# A minibinder for a Flavobacteriales DUF3887 domain-containing protein

Target sequence: MKYLALILFIFFGLGTQAQEIDTKAIDFVNKFYTAVVNHQEKKVIKCMDKGYRKEQIAFLDGNKDQFVNELFGGSDISTGKWVNLKLDEIDNIEIQDVFERGENEWEYIFHVKSGETVIEVPLTLRKSGKKFGFVGAVG

Starting binder: SIADEIEELLDDLADLIDEFAAGSDDAEEIYEAIRKKFRQIKRLLSQNPELQPFVPRYAALKEAFRQALQ

The predicted pose of the binder on its target:
């Protein structure tokens, strides 16, 4: 997939400040990228931390579509307006920044793109043992 | 009102971010509280189109928190 090379280029270009690049974390983020750009809702949900996604989906009365739609909500960087992107509307996702918060936690700043709309979606990557999961929200 | 609700959440979030940035023995609890507030506000913004006037303040707090994390 040509998208894999673009993801790795952008990720390495931004990731030098993280001090320690865990190759397993890179593999996980590439899995997330692939799930998003191929519009694979179940795989996107599986990239979210298990406790986090179970709690949030339960709060939404089991509505997985709404969970994913809210996940990809943010302000458009050009207009400042709040937008929620449906998974099937997403053309691309790019890493704008990543910084380490601790040994097992990274803050990823994604730009999620649909046509001319670009929203910023921060997601926290957590490592627990050998497993990774994103936790939505820092904003 | 929904506007009163989001305004209170934004005020609480601002206070938590200030406390986090100032340093505290409770830093991890404050961090998790901040994350919960961001989720609550994001849900309100996602579900209520009339809350657009609050988006700039949300964005400013998000940037302030990102800087405090670094």
């Amino acid at each position: 997939m040509k998208y894999l090379a673009l993801i790795l280029f952008i990720f390495f270009g931004l990731g030098t400040q993280a001090q320690e690049i865990d190759t397993k974390a890179i593999d996980f983020v590439n899995k997330f990228y692939t799930a998003v750009v191929n519009h694979q809702e179940k795989k996107v949900i599986k990239c979210m931390d298990k406790g986090y996604r179970k709690e949030q989906i339960a709060f939404l009365d089991g509505n997985k579509d709404q969970f994913v739609n809210e996940l990809f909500g943010g302000s458009d960087i050009s207009t400042g307006k709040w937008v929620n992107l449906k998974l099937d509307e997403i053309d691309n996702i790019e890493i704008q920044d990543v910084f380490e918060r601790g040994e097992n936690e990274w803050e990823y700043i994604f730009h999620v793109k649909s046509g001319e709309t670009v929203i910023e979606v921060p997601l926290t990557l957590r490592k627990s043992g050998k497993k990774f999961g994103f936790v939505g929200a820092v904003g | 009102s929904i506007a009163d609700e989001i305004e209170e959440l934004l005020d609480d979030l601002a206070d938590l971010i200030d406390e986090f940035a100032a340093g505290s023995d409770d830093a991890e609890e404050i961090y998790e509280a901040i994350r919960k507030k961001f989720r609550q506000i994001k849900r309100l913004l996602s579900q209520n189109p009339e809350l657009q006037p609050f988006v700039p303040r949300y964005a400013a707090l998000k940037e302030a928190f990102r800087q405090a994390l670094q």

All structures and outcomes here are computed rather than measured, so every statement about binding is a prediction drawn from a modeled interface.

## Contacts along helices 2 and 3

The first step applies R39V/R66M/L69V to the starting binder, the initial baseline. R39 only grazes the target, R66 lies against target F99 and pairs with E120, and L69 rests on target E107. Predicted binding is weaker. M66 keeps the F99 contact but cannot form the salt bridge, V69 shifts to target F99 and R101, and binder K42 loses its hydrogen bond to the target's L71 backbone. The lost polar contacts may explain the decline.

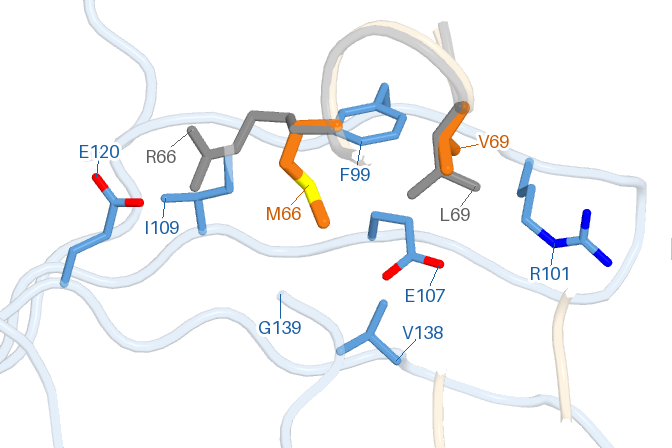
R66M and L69V near target F99, R101, E107 and E120, with old side chains in gray, new ones in orange and target residues in blue. These views use one predicted model apiece and draw its polar contacts as dashes; the text counts only contacts that most of the models share.

Next comes Y31D/L45N/L69S. Y31 lies against target R101 and hydrogen-bonds to E105, while L45 and L69 touch target W82 and E107, respectively. The variant scores far below the baseline, and the model cannot place it reliably. Replacing three sizable side chains with small polar ones probably removes too much packing surface.

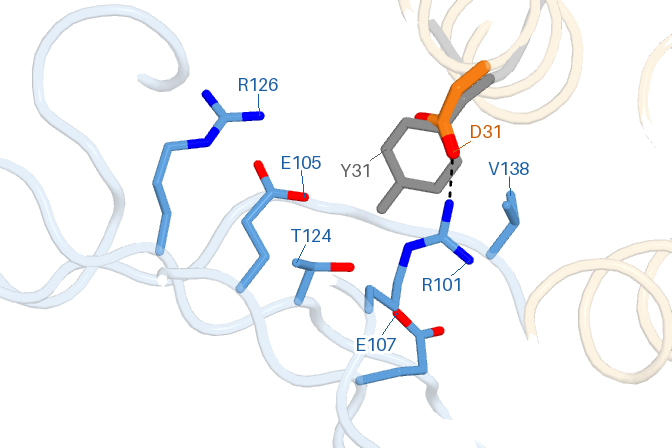
Y31D near target R101, E105 and T124.

K42M/K62M/R66A replaces three basic residues. K42 hydrogen-bonds to the target backbone at L71 and G73 and leans on W82, while K62 and R66 both pair with target E120. The predicted loss is large, with no dependable binding orientation. Methionine and alanine side chains cannot supply these polar bonds, a likely cause.

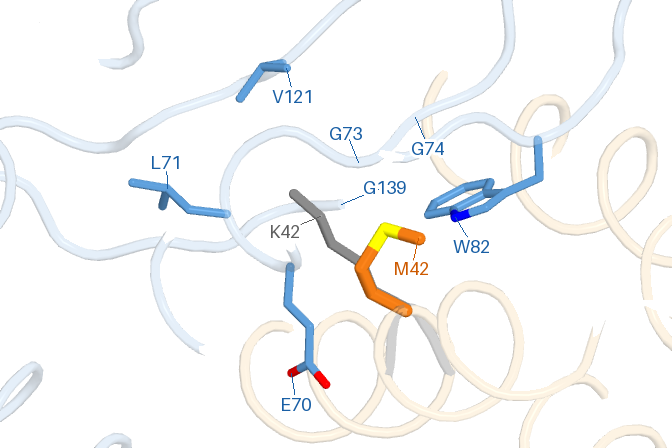
K42M, overlaid on the baseline pose, near target L71, G73 and W82.

Y31D/K42Y/L69Y revisits the contacts of Y31 with target R101 and E105, K42 with the target backbone, and L69 with target E107. Computed binding is about level, and the baseline stays. D31 makes no lasting contact, but Y42 hydrogen-bonds to the target backbone at E70, L71 and G73 and packs against W82 and A137. Y69 meets target R101. Tyrosine, like lysine, combines a nonpolar body with a hydrogen-bond donor, and its contacts may offset the loss at position 31.

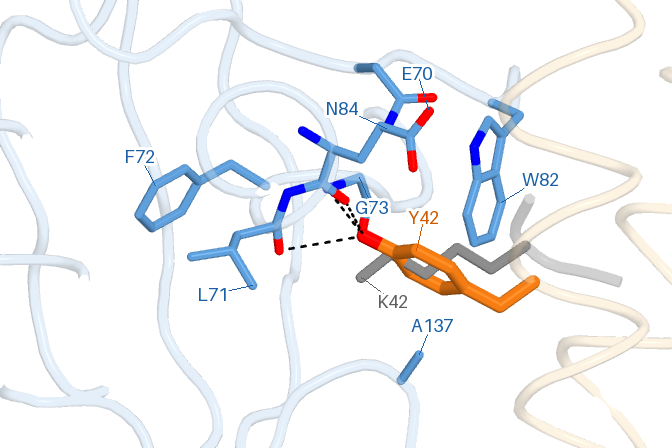
K42Y near target E70, L71, G73, W82 and A137.

In R35H/F38K/K42W, the original R35 hydrogen-bonds to target T124 and touches V135 and V138, F38 covers target V138 and G139, and K42 reaches the target backbone. Computed binding goes down sharply, and no convincing complex emerges. A charge placed against nonpolar V138 could be responsible, as could a poorly fitting tryptophan.

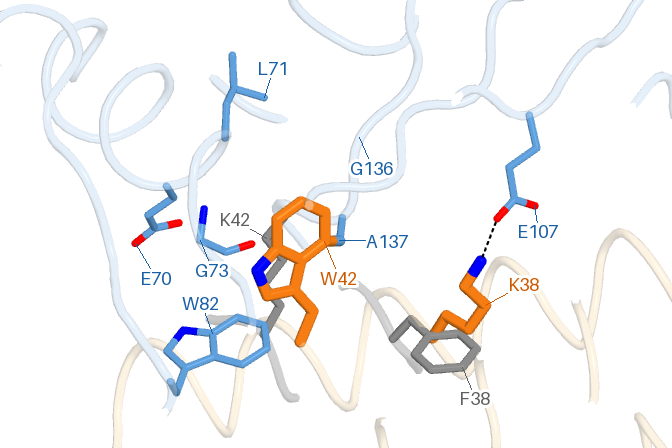
K42W and F38K near target L71, G73, W82 and A137.

## The middle of helix 2 and its neighbors

R43N changes a single residue, which hydrogen-bonds to target Q56, lies against F59 and forms a salt bridge with E70. It is predicted to destabilize the complex. N43 only brushes target F59 and E70. Arginine's reach and positive charge both appear to suit this site, and asparagine has neither.

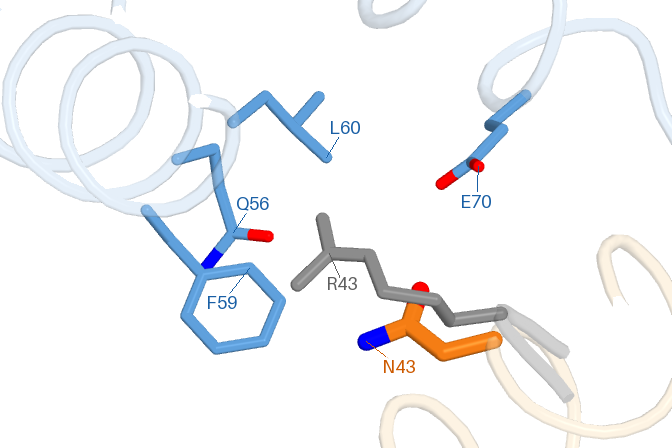
R43N near target Q56, F59 and E70.

R39G removes a side chain that skims target Y52, Q56 and V135 through A137. Predicted binding is stronger, and this variant becomes the baseline. G39 makes a backbone-to-backbone hydrogen bond with target V138. Binder K36 now touches V138 and Y31 bonds to target T124, although F38 loses its packing. Glycine usually costs helix stability, but here it may let the target's C-terminal loop come closer than a side chain allows.

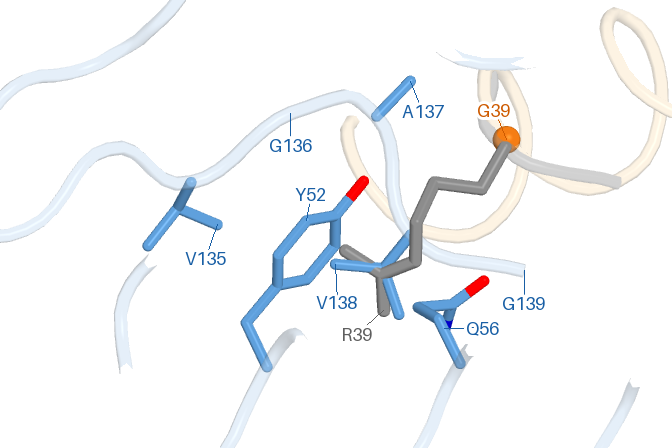
R39G near target Y52, Q56 and V135 through G139.

The next step is S46N/A59L/K62R. S46 hydrogen-bonds to target W82 and N84, A59 scarcely reaches target S75, and K62 now bonds to the target's E120 backbone and touches P122. The result is a predicted gain, and all three changes join the baseline. N46 keeps the W82 bond and adds one to the target's E70 backbone, L59 packs against target S75, and R62 forms a salt bridge with target E120. Each larger side chain plausibly spans a gap, though their contributions cannot be separated.

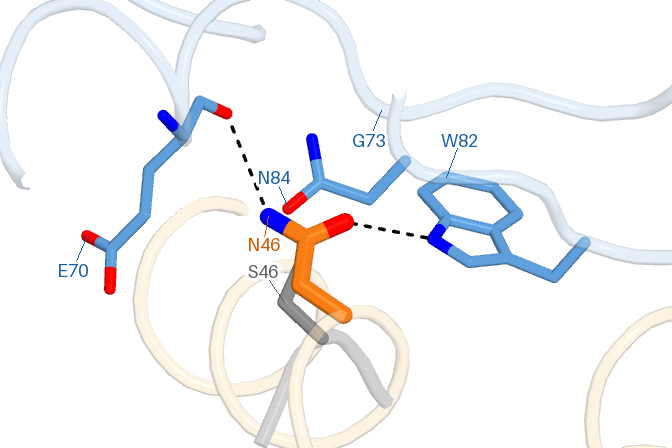
S46N near target E70, W82 and N84.

N46Y/V55K/L69I alters N46, which links target E70 and W82, along with V55 on target W82 and L69, now on target R101. Predicted binding is much weaker, and the binder's placement becomes uncertain. Tyrosine may be too large for the asparagine's site, and lysine may be a poor substitute for valine's compact contact with the indole ring.

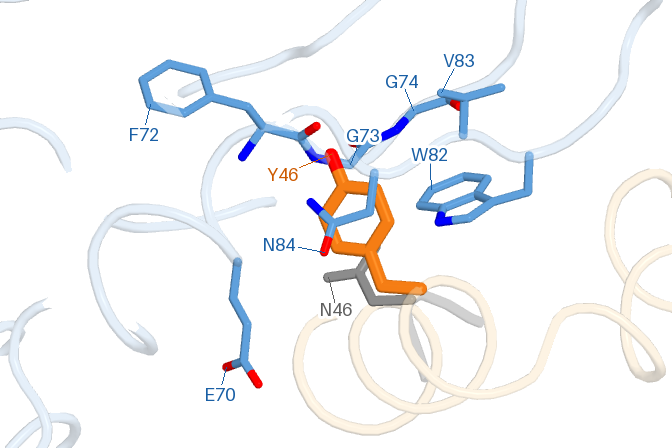
N46Y, overlaid on the baseline pose, near target E70, W82 and N84.

## Around target R101, E105 and the C-terminal loop

Y31L/R35V/F38T shrinks three residues on one face of helix 2. Y31 hydrogen-bonds to target R101 and E105, R35 lies along target V135 and V138, and F38 covers target V138 and G139. The variant scores below the baseline. L31 and V35 make only glancing contact, T38 meets target A137, and binder E32 and K42 lose polar bonds. The shorter side chains probably leave this face underpacked.

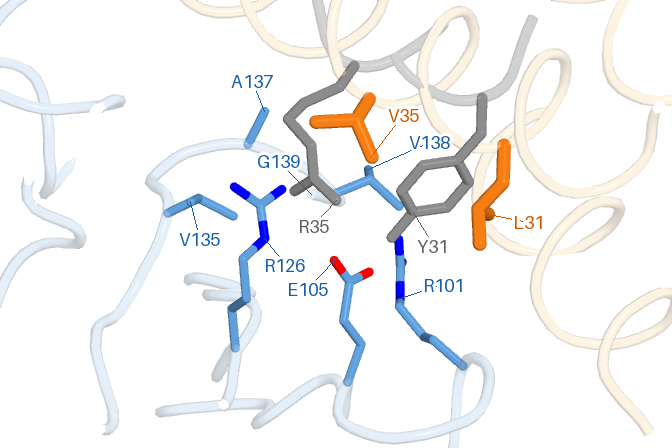
R35V and Y31L near target R101, E105, V135 and V138.

Y31F/K42R removes the hydroxyl from the tyrosine that bonds to target R101 and E105, and replaces the lysine that bonds to the target's L71 backbone. Computed binding goes down. F31 packs against R101 without hydrogen bonding, and R42 bonds to the target's G73 backbone instead of L71. Binder E32 also loses its salt bridge to target R126. Both changes look conservative, yet either could disturb a directional interaction.

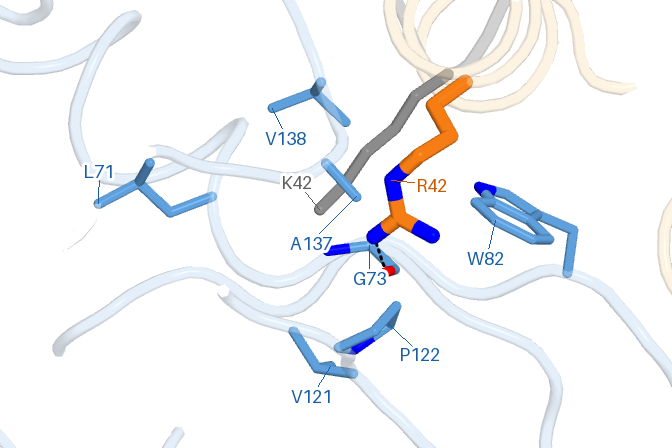
K42R near target L71, G73, W82 and A137.

R35E/K36R reverses a charge and exchanges one base for another. R35 touches target V135 and V138 but sits near the like-charged R126, while K36 pairs with target E55. Predicted binding is essentially unchanged, so the baseline stands. E35 pairs with target R101 and R36 touches V138, while binder E32 loses its salt bridge and F38 its packing. Gains and losses seem to cancel, suggesting that position 35 need not be positive.

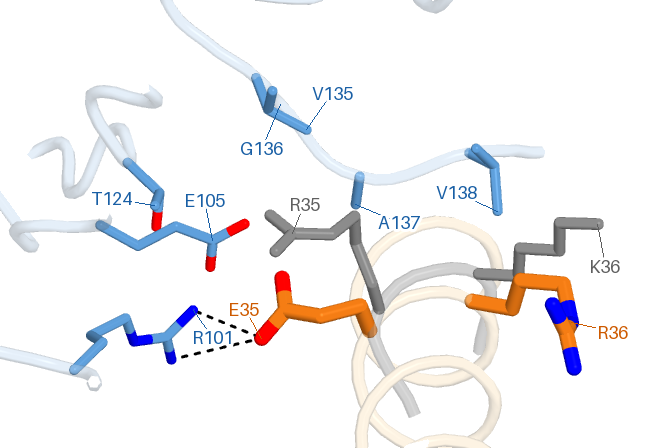
R35E and K36R near target R101, E105 and V138.

In E7R/K36R/Q70D, only K36 starts with a steady partner, target E55. The variant scores level with the baseline and is set aside. R7 and R36 make no persistent contact, and D70 just grazes target R101. These positions, and the E55 salt bridge, appear to contribute little.

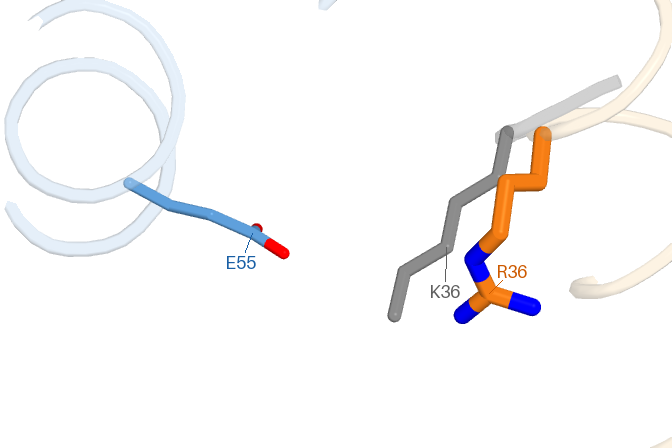
K36R near target E55.

## Target W82 and the flanking contacts

K42L/Q52E changes two residues that touch target W82. K42 also bonds to the target's L71 backbone, while Q52 bonds to the W82 backbone and rests on K81. The pair is predicted to destabilize the complex greatly. E52 keeps the backbone bond and the K81 contact, whereas L42 retains only the packing on W82. Losing lysine's hydrogen bond is the more visible explanation, though the new charge at 52 may also matter.

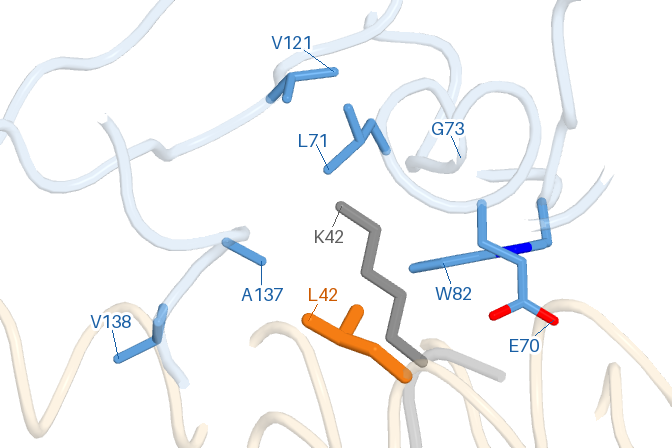
K42L near target L71, G73 and W82.

D4A/Y31R combines a change at D4, a helix 1 residue with no steady target contact, and one at Y31, which bonds to target R101 and E105. Computed binding goes up, and both changes enter the baseline. R31 forms a salt bridge with target E105 and hydrogen-bonds to the backbones of R101 and G139. Binder R35 also bonds to the G139 backbone, and R66 pairs with target E120. Arginine's long, charged donor is the likely source of the gain, since A4 stays out of contact, but neither change is tested alone.

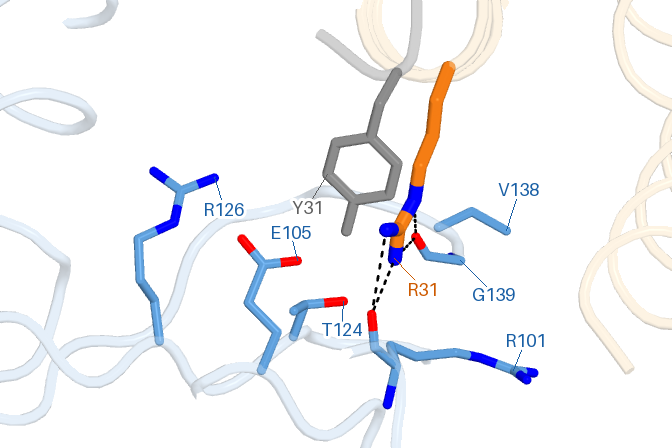
Y31R near target R101, E105 and G139.

F38L trims the side chain that rests on target V138. There is no clear predicted gain or loss, and F38 is kept. L38 makes only faint contact with V138, so the ring's packing appears dispensable in this baseline.

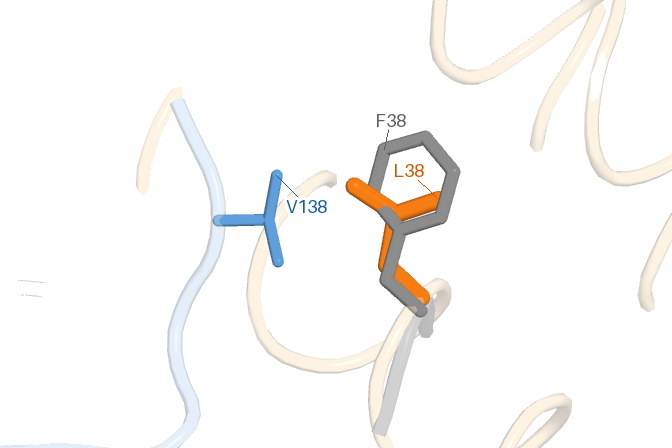
F38L near target V138.

K42R/V55L/L69I makes three conservative changes. K42 bonds to the target's L71 backbone, V55 touches target W82, and L69 lies against target R101 and G139. The predicted loss is large, and the baseline is retained. R42 again switches to the G73 backbone, L55 touches target K81 as well as W82, and I69 keeps only R101. Binder R31 and R35 both lose their bonds to target G139. These shifts may contribute, but with other contacts gained, they do not fully explain the size of the drop.

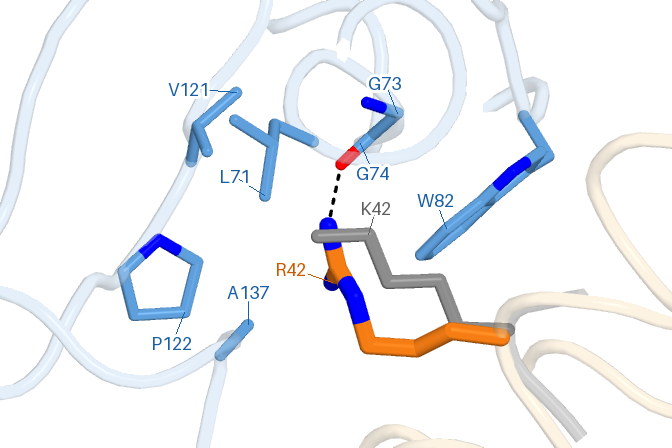
K42R near target L71, G73, W82 and A137.

## What the target wants from a binder

The best design carries D4A/Y31R/R39G/S46N/A59L/K62R. It scores far above the starting binder, and its interface is modeled with confidence.

Final binder: SIAAEIEELLDDLADLIDEFAAGSDDAEEIREAIRKKFGQIKRLLNQNPELQPFVPRYLALREAFRQALQ

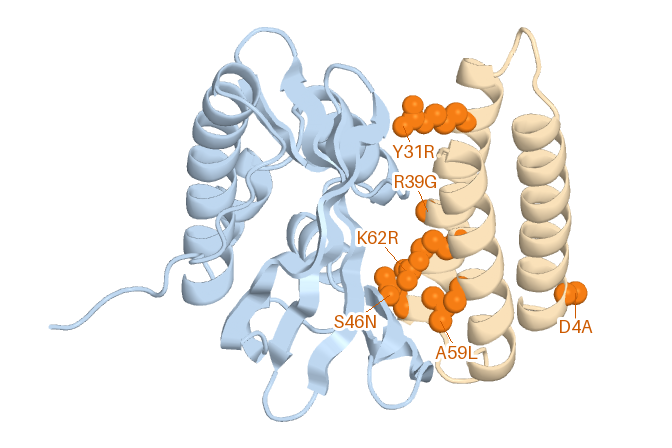
The final complex, with the target in pale blue, the binder in pale orange and side chains that differ from the start as orange spheres.

The predictions favor long, positively charged side chains facing the target's glutamates: binder R31 at E105, R43 at E70, and R62 and R66 at E120. Of these, only R43 is tested in isolation. Around target W82, they favor nonpolar packing from binder L45, V55 and Y58, with hydrogen bonds from N46 and Q52. Nearby, binder L59 covers target S75.

At binder position 42, the models favor a side chain that can donate a hydrogen bond to the target's L71 backbone. Lysine does so, and tyrosine does too in a variant that scores level. Variants with methionine, tryptophan, leucine or arginine there all score lower, always in company with other changes. At position 39, beside the target's C-terminal loop, glycine is favored over arginine, although its backbone hydrogen bond is not among the final model's contacts. Positions 35, 36 and 38 seem more forgiving, at least for glutamate, arginine and leucine, respectively.

The predictions argue against shortening R43, stripping the charges that face target E120, shrinking several packing residues at once, and putting bulk or charge into the close contacts around target W82.